The target is an EfeO-type cupredoxin-like domain-containing protein from unclassified Methylocystis.

Target sequence: MIFGTKLSLRAYVLAALAASTPLSAEDVAEVSIQNSAFEPADVNVKSGTRVLFHNKDQVPHSIVGETGGREIFRSPDQVGEEETYAVVLSNIGEVNYYCGVHPGMKGKISVSK

Starting design, an antibody Fv with each chain numbered sequentially: VH: QVQLVQSGAEVKKPGSSVKVSCKASGGDFSMYAISWVRQAPGQGLEWMGWILPFRDKTNYAQKFQGRVIITADESSNTAYMELNSLKSEDTAVYYCAKPSGVTILGSGVKIVLMFRIWGQGTMVTVSS VL: DIVLTQTPLSLPVSLGDQASISCRSSQSLLDSKGNTWLHWYLQKPGQSPKLLIYKVSRRYSGVPDRFSGSGSGTDFTLKISRVEAEDLGVYFCSQDTNDNGATFGAGTKLELK

Predicted starting complex, target first:
Amino acid sequence: MIFGTKLSLRAYVLAALAASTPLSAEDVAEVSIQNSAFEPADVNVKSGTRVLFHNKDQVPHSIVGETGGREIFRSPDQVGEEETYAVVLSNIGEVNYYCGVHPGMKGKISVSK
Amino acid sequence: QVQLVQSGAEVKKPGSSVKVSCKASGGDFSMYAISWVRQAPGQGLEWMGWILPFRDKTNYAQKFQGRVIITADESSNTAYMELNSLKSEDTAVYYCAKPSGVTILGSGVKIVLMFRIWGQGTMVTVSS
Amino acid sequence: DIVLTQTPLSLPVSLGDQASISCRSSQSLLDSKGNTWLHWYLQKPGQSPKLLIYKVSRRYSGVPDRFSGSGSGTDFTLKISRVEAEDLGVYFCSQDTNDNGATFGAGTKLELK
């Protein structure tokens, strides 16, 4: 009896038991931005996973992702303290990402099947 | 550059229900937590609850439990607040607002309730 | 629920005056990670509220430096060093310390004498 709960639900549901796994844990990867660093800097996700960046620094940051030098995504220029930015990555491969203001802040997202 | 636009003013009779809409533009609507806050004439602000469309997760203020239903429609980027069993003291301006960040921790959700973006407000008047 | 008590409820001023608004919480707003979740909003006549100060003392983007917030634990203050006409309106403190939602103070109306 899995249905009712899973609808892209963007979330949910439990039943008596171990019948449903937490969908949310498998469809979101969180990256914190703190002390001018991405934590974790390197993430491995399955295709279609949402990567959620959360800025915990007082200064604003941005997130720019590239593959082969080509921009794949770009957050607003200022993701402020306690704000989040999310991106869904479906193409298999690697995305190198960095902060547009602080080029030494960088990491990698590996997207697999 | 997120904007929130609400439905127009409503006049309702006691005992009826009202459903206010809040259409969002810009950004990733699935990851917006949309919160509802009301303000009675000449009074302060009351938080009513929020929805995160991702996972269809809701949280309601205890005062409104059982009377408020907050929903979202991702296909139209619209959140709704329905308040049932209306009384004259429910006369207020109803705001939708976007809180700050979202944290996903396993199956849990934490929302930072600092309201950076507000809709224009919807006046709901409850009178016989 | 955490109750926020603002004083005064009405604050008559002349332009150029310093203004000081108090917000007192029924319990500490300091969380286990050292964050204090106390915020200030300004609502000008006929407008929606606008975020002014967050986490006690952080000015939101575009807020003039004549606004400052201070305090800790249960006692907080918003100060305006030089009141200008555009500062008139109602000031609300708010908190979201627990995962039980947000609460607001009753408001302080800043108005001309």

Every structure and every outcome below is a structure prediction model's opinion of the interface; nothing here was measured in a lab.

## Trial 1: heavy-chain Leu105Asn and Met114Ile

With heavy-chain Leu105Asn and Met114Ile, the association of this binder with the target is predicted to improve. The pair was carried forward as the new parent, meaning the best design so far. Both residues sit in CDR-H3. Leu105 had no steady contact with the target, and neither did Asn105. Met114 had only grazed the target's Glu81 and Glu82, and Ile114 still made just a light contact with Glu82. The clearer gains lay nearby: the heavy-chain Ser100 side chain hydrogen-bonded to the backbone of Glu82, heavy-chain Ile104 packed against Leu52, and light-chain Lys55 packed against Glu82. A backbone pairing between heavy-chain Gly101 and Glu82 was lost. The mutated residues' own contacts don't explain the gain, and the two mutations can't be separated.

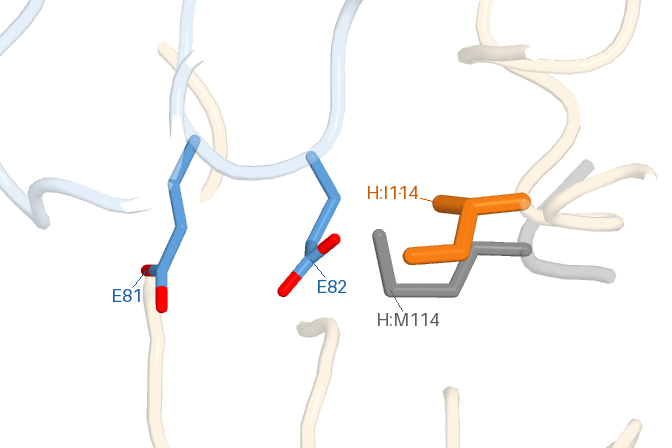
Heavy-chain Met114Ile near target residues Glu81 and Glu82, with the old side chain in gray, the new one in orange and the target's residues in blue. Only one of the repeated predictions is pictured each time, with dashes for its possible hydrogen bonds; the text counts only contacts that most of the models share.

## Trial 2: heavy-chain Tyr32Ser and Phe54Arg

This binder carrying heavy-chain Tyr32Ser and Phe54Arg is predicted to fall far short of the parent in binding the target, so the parent stayed as it was. Tyr32, in CDR-H1, had no steady target contact. Phe54, in CDR-H2, packed on the target's Val28 and Arg50. The model could not place the double mutant reliably, so there are no new contacts to read. One plausible reason is charge: Arg54 would put a positive side chain where Phe54 had rested against the positive Arg50. The trial doesn't show how much of the loss belongs to Tyr32Ser.

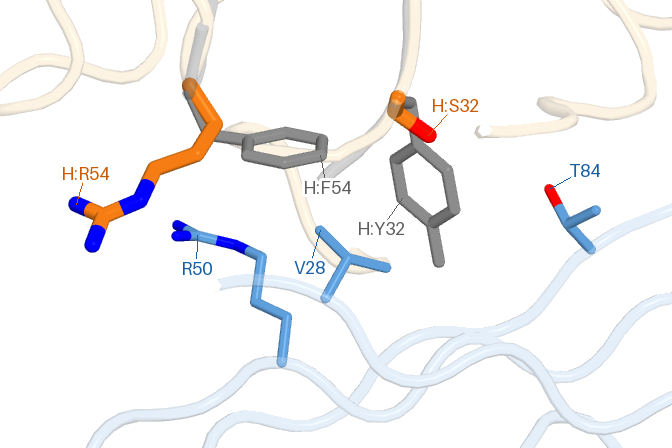
Heavy-chain Phe54Arg and Tyr32Ser laid onto the earlier design's pose, with target residues Val28, Arg50 and Thr84.

## Trial 3: heavy-chain Ser30Ala

The effect of heavy-chain Ser30Ala on binding is predicted to be neutral, and the parent was kept. Ser30, in CDR-H1, made only a slight contact with the target's Arg50, and Ala30 did the same. Elsewhere, contacts were traded: heavy-chain Phe54 gained packing on Asp27, while heavy-chain Met31 lost its packing on Ala86. A small side chain replacing another small one at a light contact probably leaves little to gain or lose.

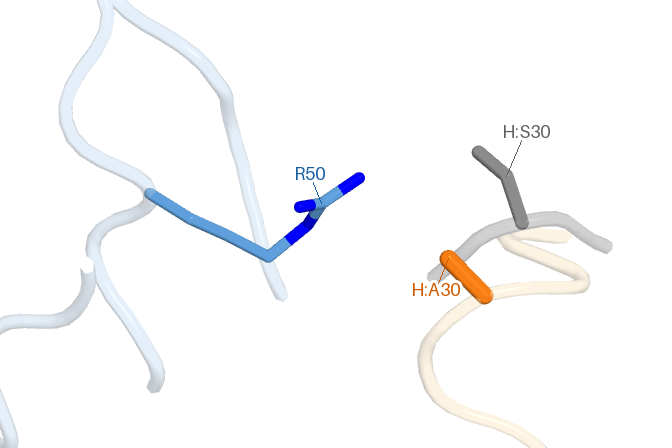
Heavy-chain Ser30Ala beside target residue Arg50.

## Trial 4: heavy-chain Val112Ile

What heavy-chain Val112Ile does to binding, by prediction, is strengthen it, and Ile112 joined the parent. In CDR-H3, Val112 had touched the target's His54 and Glu82 only lightly. Ile112 packed properly on Glu82, presumably because its slightly larger side chain fills more space against the carbon part of that glutamate. Nearby, heavy-chain Thr103 exchanged a hydrogen bond with His54 for packing against it. As a single mutation, this gain can be credited to position 112.

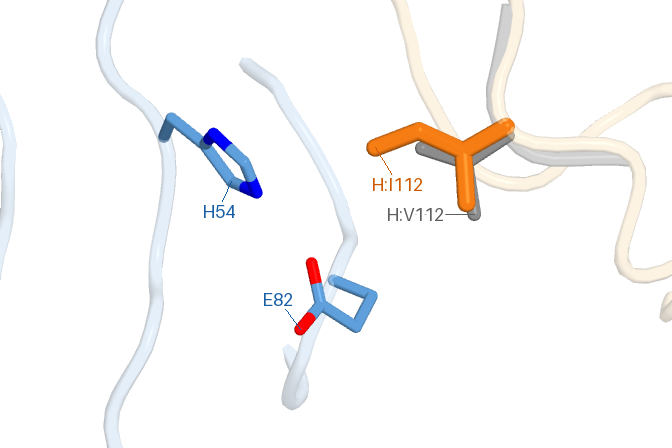
Heavy-chain Val112Ile near target residues His54 and Glu82.

## Trial 5: heavy-chain Ser30Ala, on the new parent

With heavy-chain Ser30Ala tried again, now beside Ile112, the association of this binder with the target is predicted to hold at about the same level. The parent was unchanged. This time Ser30 began with a hydrogen bond to the target's Arg50, which Ala30 cannot make through its side chain; only a light contact remained. Heavy-chain Ile104 also lost its packing on Leu52. That the prediction hardly moved suggests this polar contact contributes little.

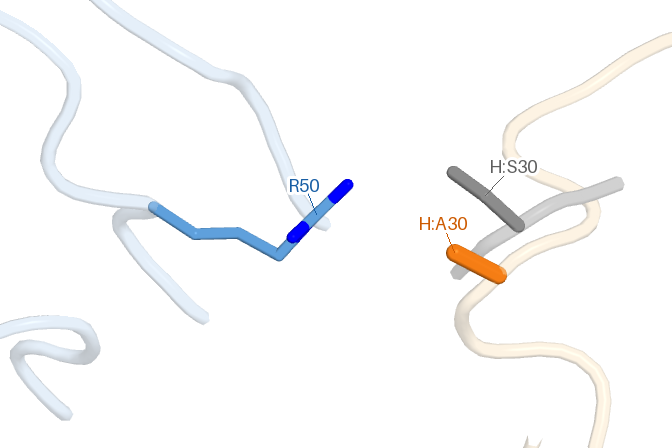
Heavy-chain Ser30Ala beside target residue Arg50, in the parent carrying Ile112.

## Trial 6: heavy-chain Ser100Ala, light-chain Tyr54Ser and Arg58Tyr

This binder carrying heavy-chain Ser100Ala with light-chain Tyr54Ser and Arg58Tyr is predicted to outperform the parent, and all three mutations were carried forward. In CDR-H3, Ser100 gave up its side-chain hydrogen bond to the backbone of the target's Glu82; Ala100 packed on Glu83 and paired backbone to backbone with Thr84. In CDR-L2, Tyr54 had packed on and hydrogen-bonded to Glu81, while Ser54 only brushed it. Arg58 had packed on Gln58 and formed a salt bridge with Glu81; Tyr58 packed on Gln58, Gly80 and Glu81 instead. Two light-chain framework residues gained hydrogen bonds, Tyr60 to the backbone of Glu81 and Ser61 to Gln78. The broader contact of Tyr58 may have offset the lost charge pairing, but the trial can't divide the credit.

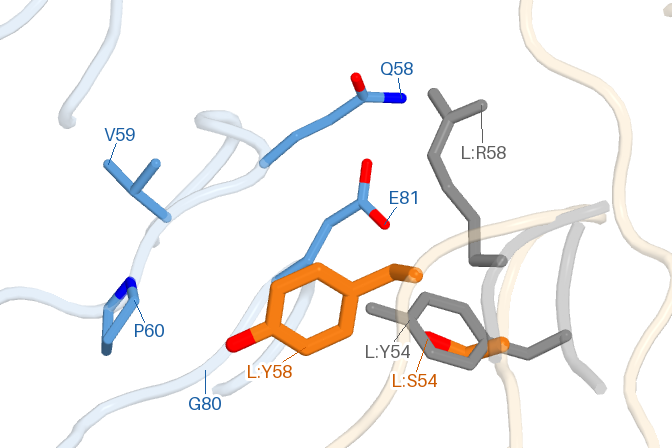
Light-chain Arg58Tyr and Tyr54Ser near target residues Gln58, Val59, Pro60, Gly80 and Glu81.

## Trial 7: heavy-chain Phe54Leu and light-chain Ser54Tyr

The effect of heavy-chain Phe54Leu plus light-chain Ser54Tyr on binding is predicted to be strongly negative, and the parent stood. In CDR-H2, Phe54 had packed on the target's Asp27, Val28 and Arg50; Leu54 touched all three only lightly. In CDR-L2, Tyr54 regained packing on Glu81, but light-chain Tyr58 lost its packing on Gly80 and Glu81, and light-chain Tyr60 lost its hydrogen bond to the Glu81 backbone. Two large aromatic side chains may compete for the space around Glu81. The share of each mutation is unresolved here.

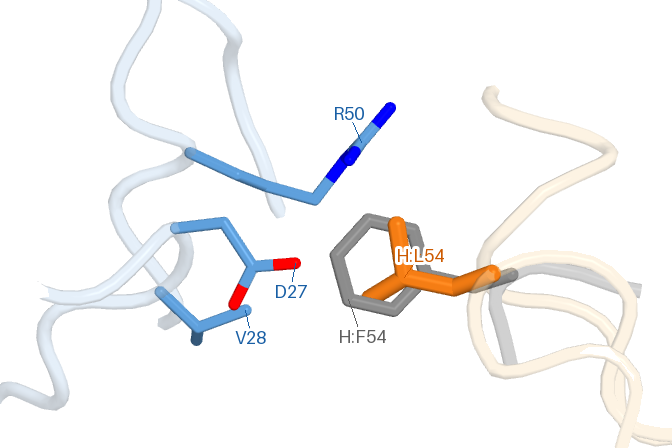
Heavy-chain Phe54Leu near target residues Asp27, Val28 and Arg50.

## Trial 8: heavy-chain Phe54Leu, light-chain Ser54Tyr and Tyr58Arg

What heavy-chain Phe54Leu with light-chain Ser54Tyr and Tyr58Arg does to binding, by prediction, is weaken it, so none was kept. Leu54 packed only on the target's Arg50, without the parent's packing on Asp27 and Val28. On the light chain, Tyr54 packed on and hydrogen-bonded to Glu81, and Arg58 added a salt bridge to the same residue. Against that, light-chain Tyr60 and Ser61 lost their hydrogen bonds. The smaller, non-aromatic leucine may be part of the cost, though three mutations came together.

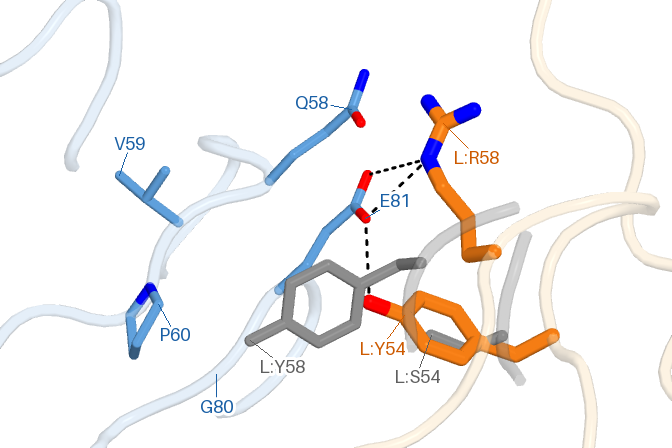
Light-chain Tyr58Arg and Ser54Tyr near target residues Gln58, Val59, Pro60, Gly80 and Glu81.

## Trial 9: light-chain Ser54Tyr and Ala102Val

With light-chain Ser54Tyr and Ala102Val, the association of this binder with the target is predicted to deteriorate badly. The parent remained. Position 102, in CDR-L3, had no steady target contact before or after. Tyr54 gained packing and a hydrogen bond at the target's Glu81, but Tyr58 again lost its packing on Gly80 and Glu81, and Tyr60 its hydrogen bond. Crowding between the two tyrosines would fit this pattern too.

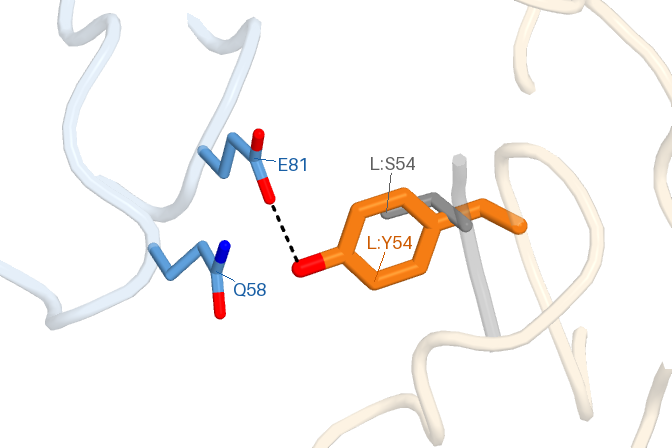
Light-chain Ser54Tyr near target residues Gln58 and Glu81.

## Trial 10: light-chain Ser54Tyr, Tyr58Arg and Gly101Arg

This binder carrying light-chain Ser54Tyr, Tyr58Arg and Gly101Arg is predicted to roughly match the parent, which was retained. Tyr54 packed on and hydrogen-bonded to the target's Glu81, while Arg58 packed on Gln58 and formed a salt bridge with Glu81. These replaced the broad packing of Tyr58 and the hydrogen bonds of Tyr60 and Ser61. Arg101, in CDR-L3, found no steady contact. The positive charge of Arg58 beside the negative Glu81 probably helps balance what was lost.

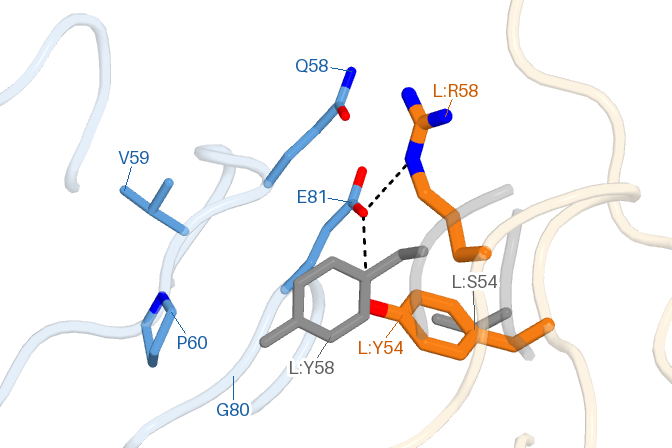
Light-chain Tyr58Arg and Ser54Tyr, with Gly101Arg also present in the design, near target residues Gln58, Val59, Pro60, Gly80 and Glu81.

## Trial 11: heavy-chain Phe54Leu and Leu113Phe, light-chain Ser54Tyr

The effect of heavy-chain Phe54Leu and Leu113Phe with light-chain Ser54Tyr on binding is predicted to be strongly negative, and the parent was left alone. Leu54 kept packing on the target's Arg50 but not on Asp27 or Val28. Position 113, in CDR-H3, had no steady contact either way. Tyr54 gained its contacts with Glu81, while Tyr58 lost packing on Gly80. Heavy-chain Ala100 also lost both its packing on Glu83 and its backbone pairing with Thr84. The smaller Leu54 and a crowded CDR-L2 could both contribute, but this trial cannot separate them.

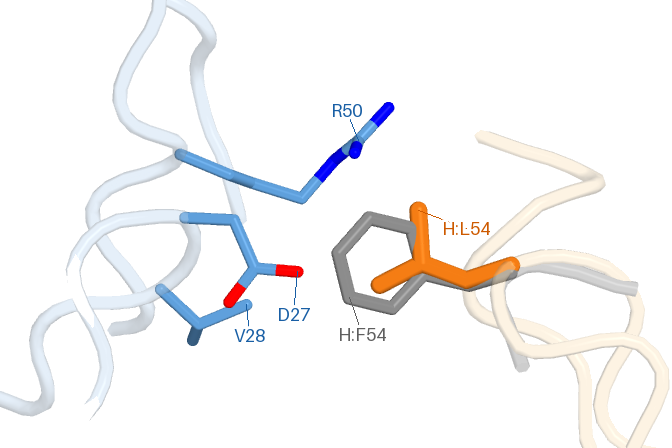
Heavy-chain Phe54Leu near target residues Asp27, Val28 and Arg50, in the design that also carries Leu113Phe.

## Trial 12: light-chain Ser54Tyr, Tyr58Arg and Ala102Val

What light-chain Ser54Tyr, Tyr58Arg and Ala102Val does to binding, by prediction, is leave it about as it was, and the parent stayed in place. Tyr54 and Arg58 made the same contacts as in trial 10, including the salt bridge to the target's Glu81, and the hydrogen bonds of Tyr60 and Ser61 were lost again. Val102 had no steady contact. Tyr54 seems better tolerated beside a charged Arg58 than beside a second tyrosine.

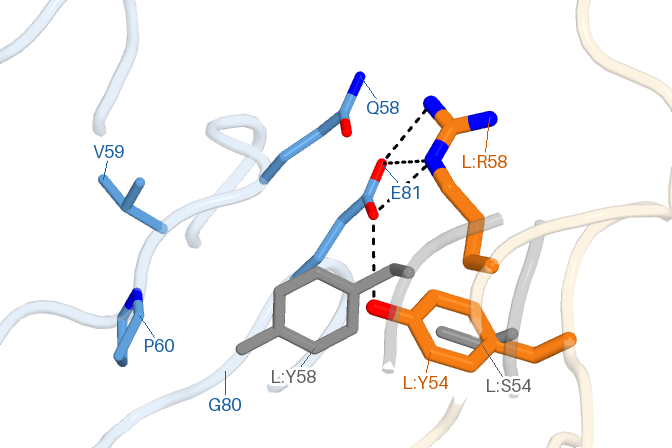
Light-chain Tyr58Arg and Ser54Tyr, with Ala102Val also present in the design, near target residues Gln58, Val59, Pro60, Gly80 and Glu81.

## Trial 13: light-chain Tyr58Arg

With light-chain Tyr58Arg alone, the association of this binder with the target is predicted to deteriorate, so Tyr58 was kept. Arg58 packed on the target's Gln58 and Glu81 and formed a salt bridge with Glu81, but packing on Gly80 disappeared, as did Tyr60's hydrogen bond to the Glu81 backbone. With the small Ser54 beside it, the added charge apparently did not make up for the lost aromatic surface.

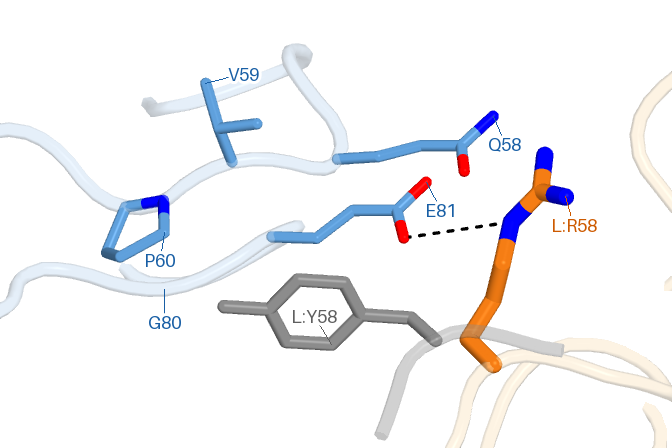
Light-chain Tyr58Arg near target residues Gln58, Val59, Pro60, Gly80 and Glu81.

## Trial 14: heavy-chain Val102Thr, light-chain Ser54Ala and Tyr58Phe

This binder carrying heavy-chain Val102Thr with light-chain Ser54Ala and Tyr58Phe is predicted to underperform the parent, which was kept. In CDR-H3, Thr102 preserved the backbone hydrogen bond to the target's Thr84. Ala54 lost Ser54's light touch on Glu81. Phe58 kept packing on Gln58, Gly80 and Glu81 and added Val59. The contacts therefore don't account for the drop, and no single mutation can be blamed.

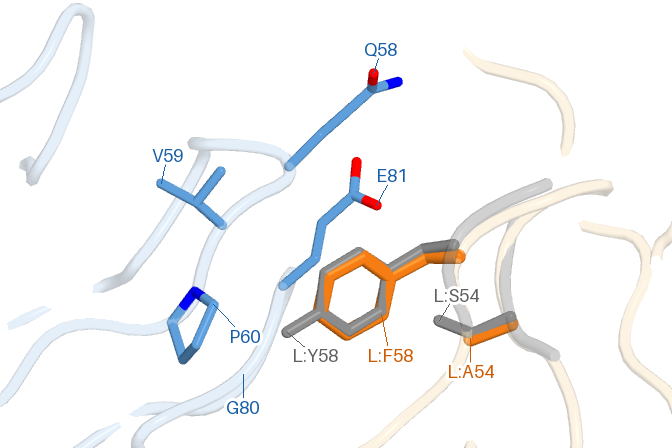
Light-chain Tyr58Phe and Ser54Ala near target residues Gln58, Val59, Pro60, Gly80 and Glu81.

## Trial 15: light-chain Ser54Tyr

The effect of light-chain Ser54Tyr alone on binding is predicted to be strongly negative, and the parent was not replaced. Tyr54 gained packing and a hydrogen bond at the target's Glu81, yet Tyr58 lost its packing on Gly80 and Glu81, and Tyr60 its hydrogen bond to the Glu81 backbone. With nothing else mutated, the loss belongs to this change, and crowding by a second large aromatic side chain remains a reasonable explanation.

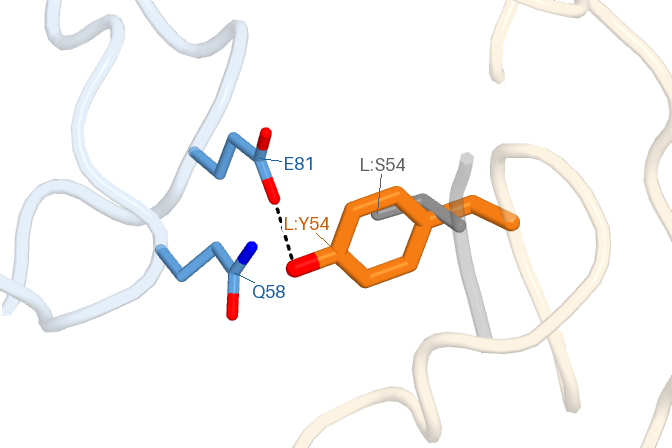
Light-chain Ser54Tyr near target residues Gln58 and Glu81.

## The best design

The overall best is the design from trial 6. It carries heavy-chain Ser100Ala, Leu105Asn, Val112Ile and Met114Ile, and light-chain Tyr54Ser and Arg58Tyr. It is predicted to bind far better than the starting design, with moderate confidence in its interface.

Final design: VH: QVQLVQSGAEVKKPGSSVKVSCKASGGDFSMYAISWVRQAPGQGLEWMGWILPFRDKTNYAQKFQGRVIITADESSNTAYMELNSLKSEDTAVYYCAKPAGVTINGSGVKIILIFRIWGQGTMVTVSS VL: DIVLTQTPLSLPVSLGDQASISCRSSQSLLDSKGNTWLHWYLQKPGQSPKLLISKVSYRYSGVPDRFSGSGSGTDFTLKISRVEAEDLGVYFCSQDTNDNGATFGAGTKLELK

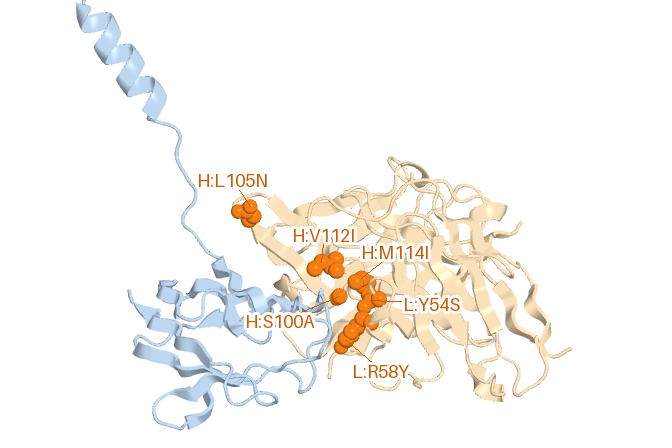
The whole final complex, with the target in pale blue, the binder in pale orange and the side chains that differ from the start as orange spheres.

## What this target wants from a binder

The predictions favor a binder that answers the target's acidic stretch, Glu81 to Glu83, with both charge and close packing. In the final model, light-chain Lys55 and heavy-chain Arg116 supply positive charge there. Heavy-chain Asp28 pairs with the target's Arg50, and heavy-chain Arg55 with its Asp27. None of these four was mutated, so their importance is inferred from contacts alone.

In CDR-H3, position 112 favors isoleucine over valine, the clearest single gain. Ala100 and Ile114 belong to favored combinations, but their separate value is unknown. At heavy-chain position 54, a large aromatic side chain looks like the safer choice: every design with leucine or arginine there was predicted to be worse, though always alongside other mutations. Heavy-chain position 30 accepts serine or alanine.

Light-chain positions 54 and 58 are best chosen together. Small Ser54 suits Tyr58, while Tyr54 appears to need Arg58. Changing either one alone from the final pair was predicted to hurt, and Tyr54 beside Tyr58 was far worse each time. The broader lesson is to avoid judging a mutation by the contact it adds: Tyr54 gained contact with Glu81 in every trial that introduced it, yet none of those designs was predicted to beat the parent.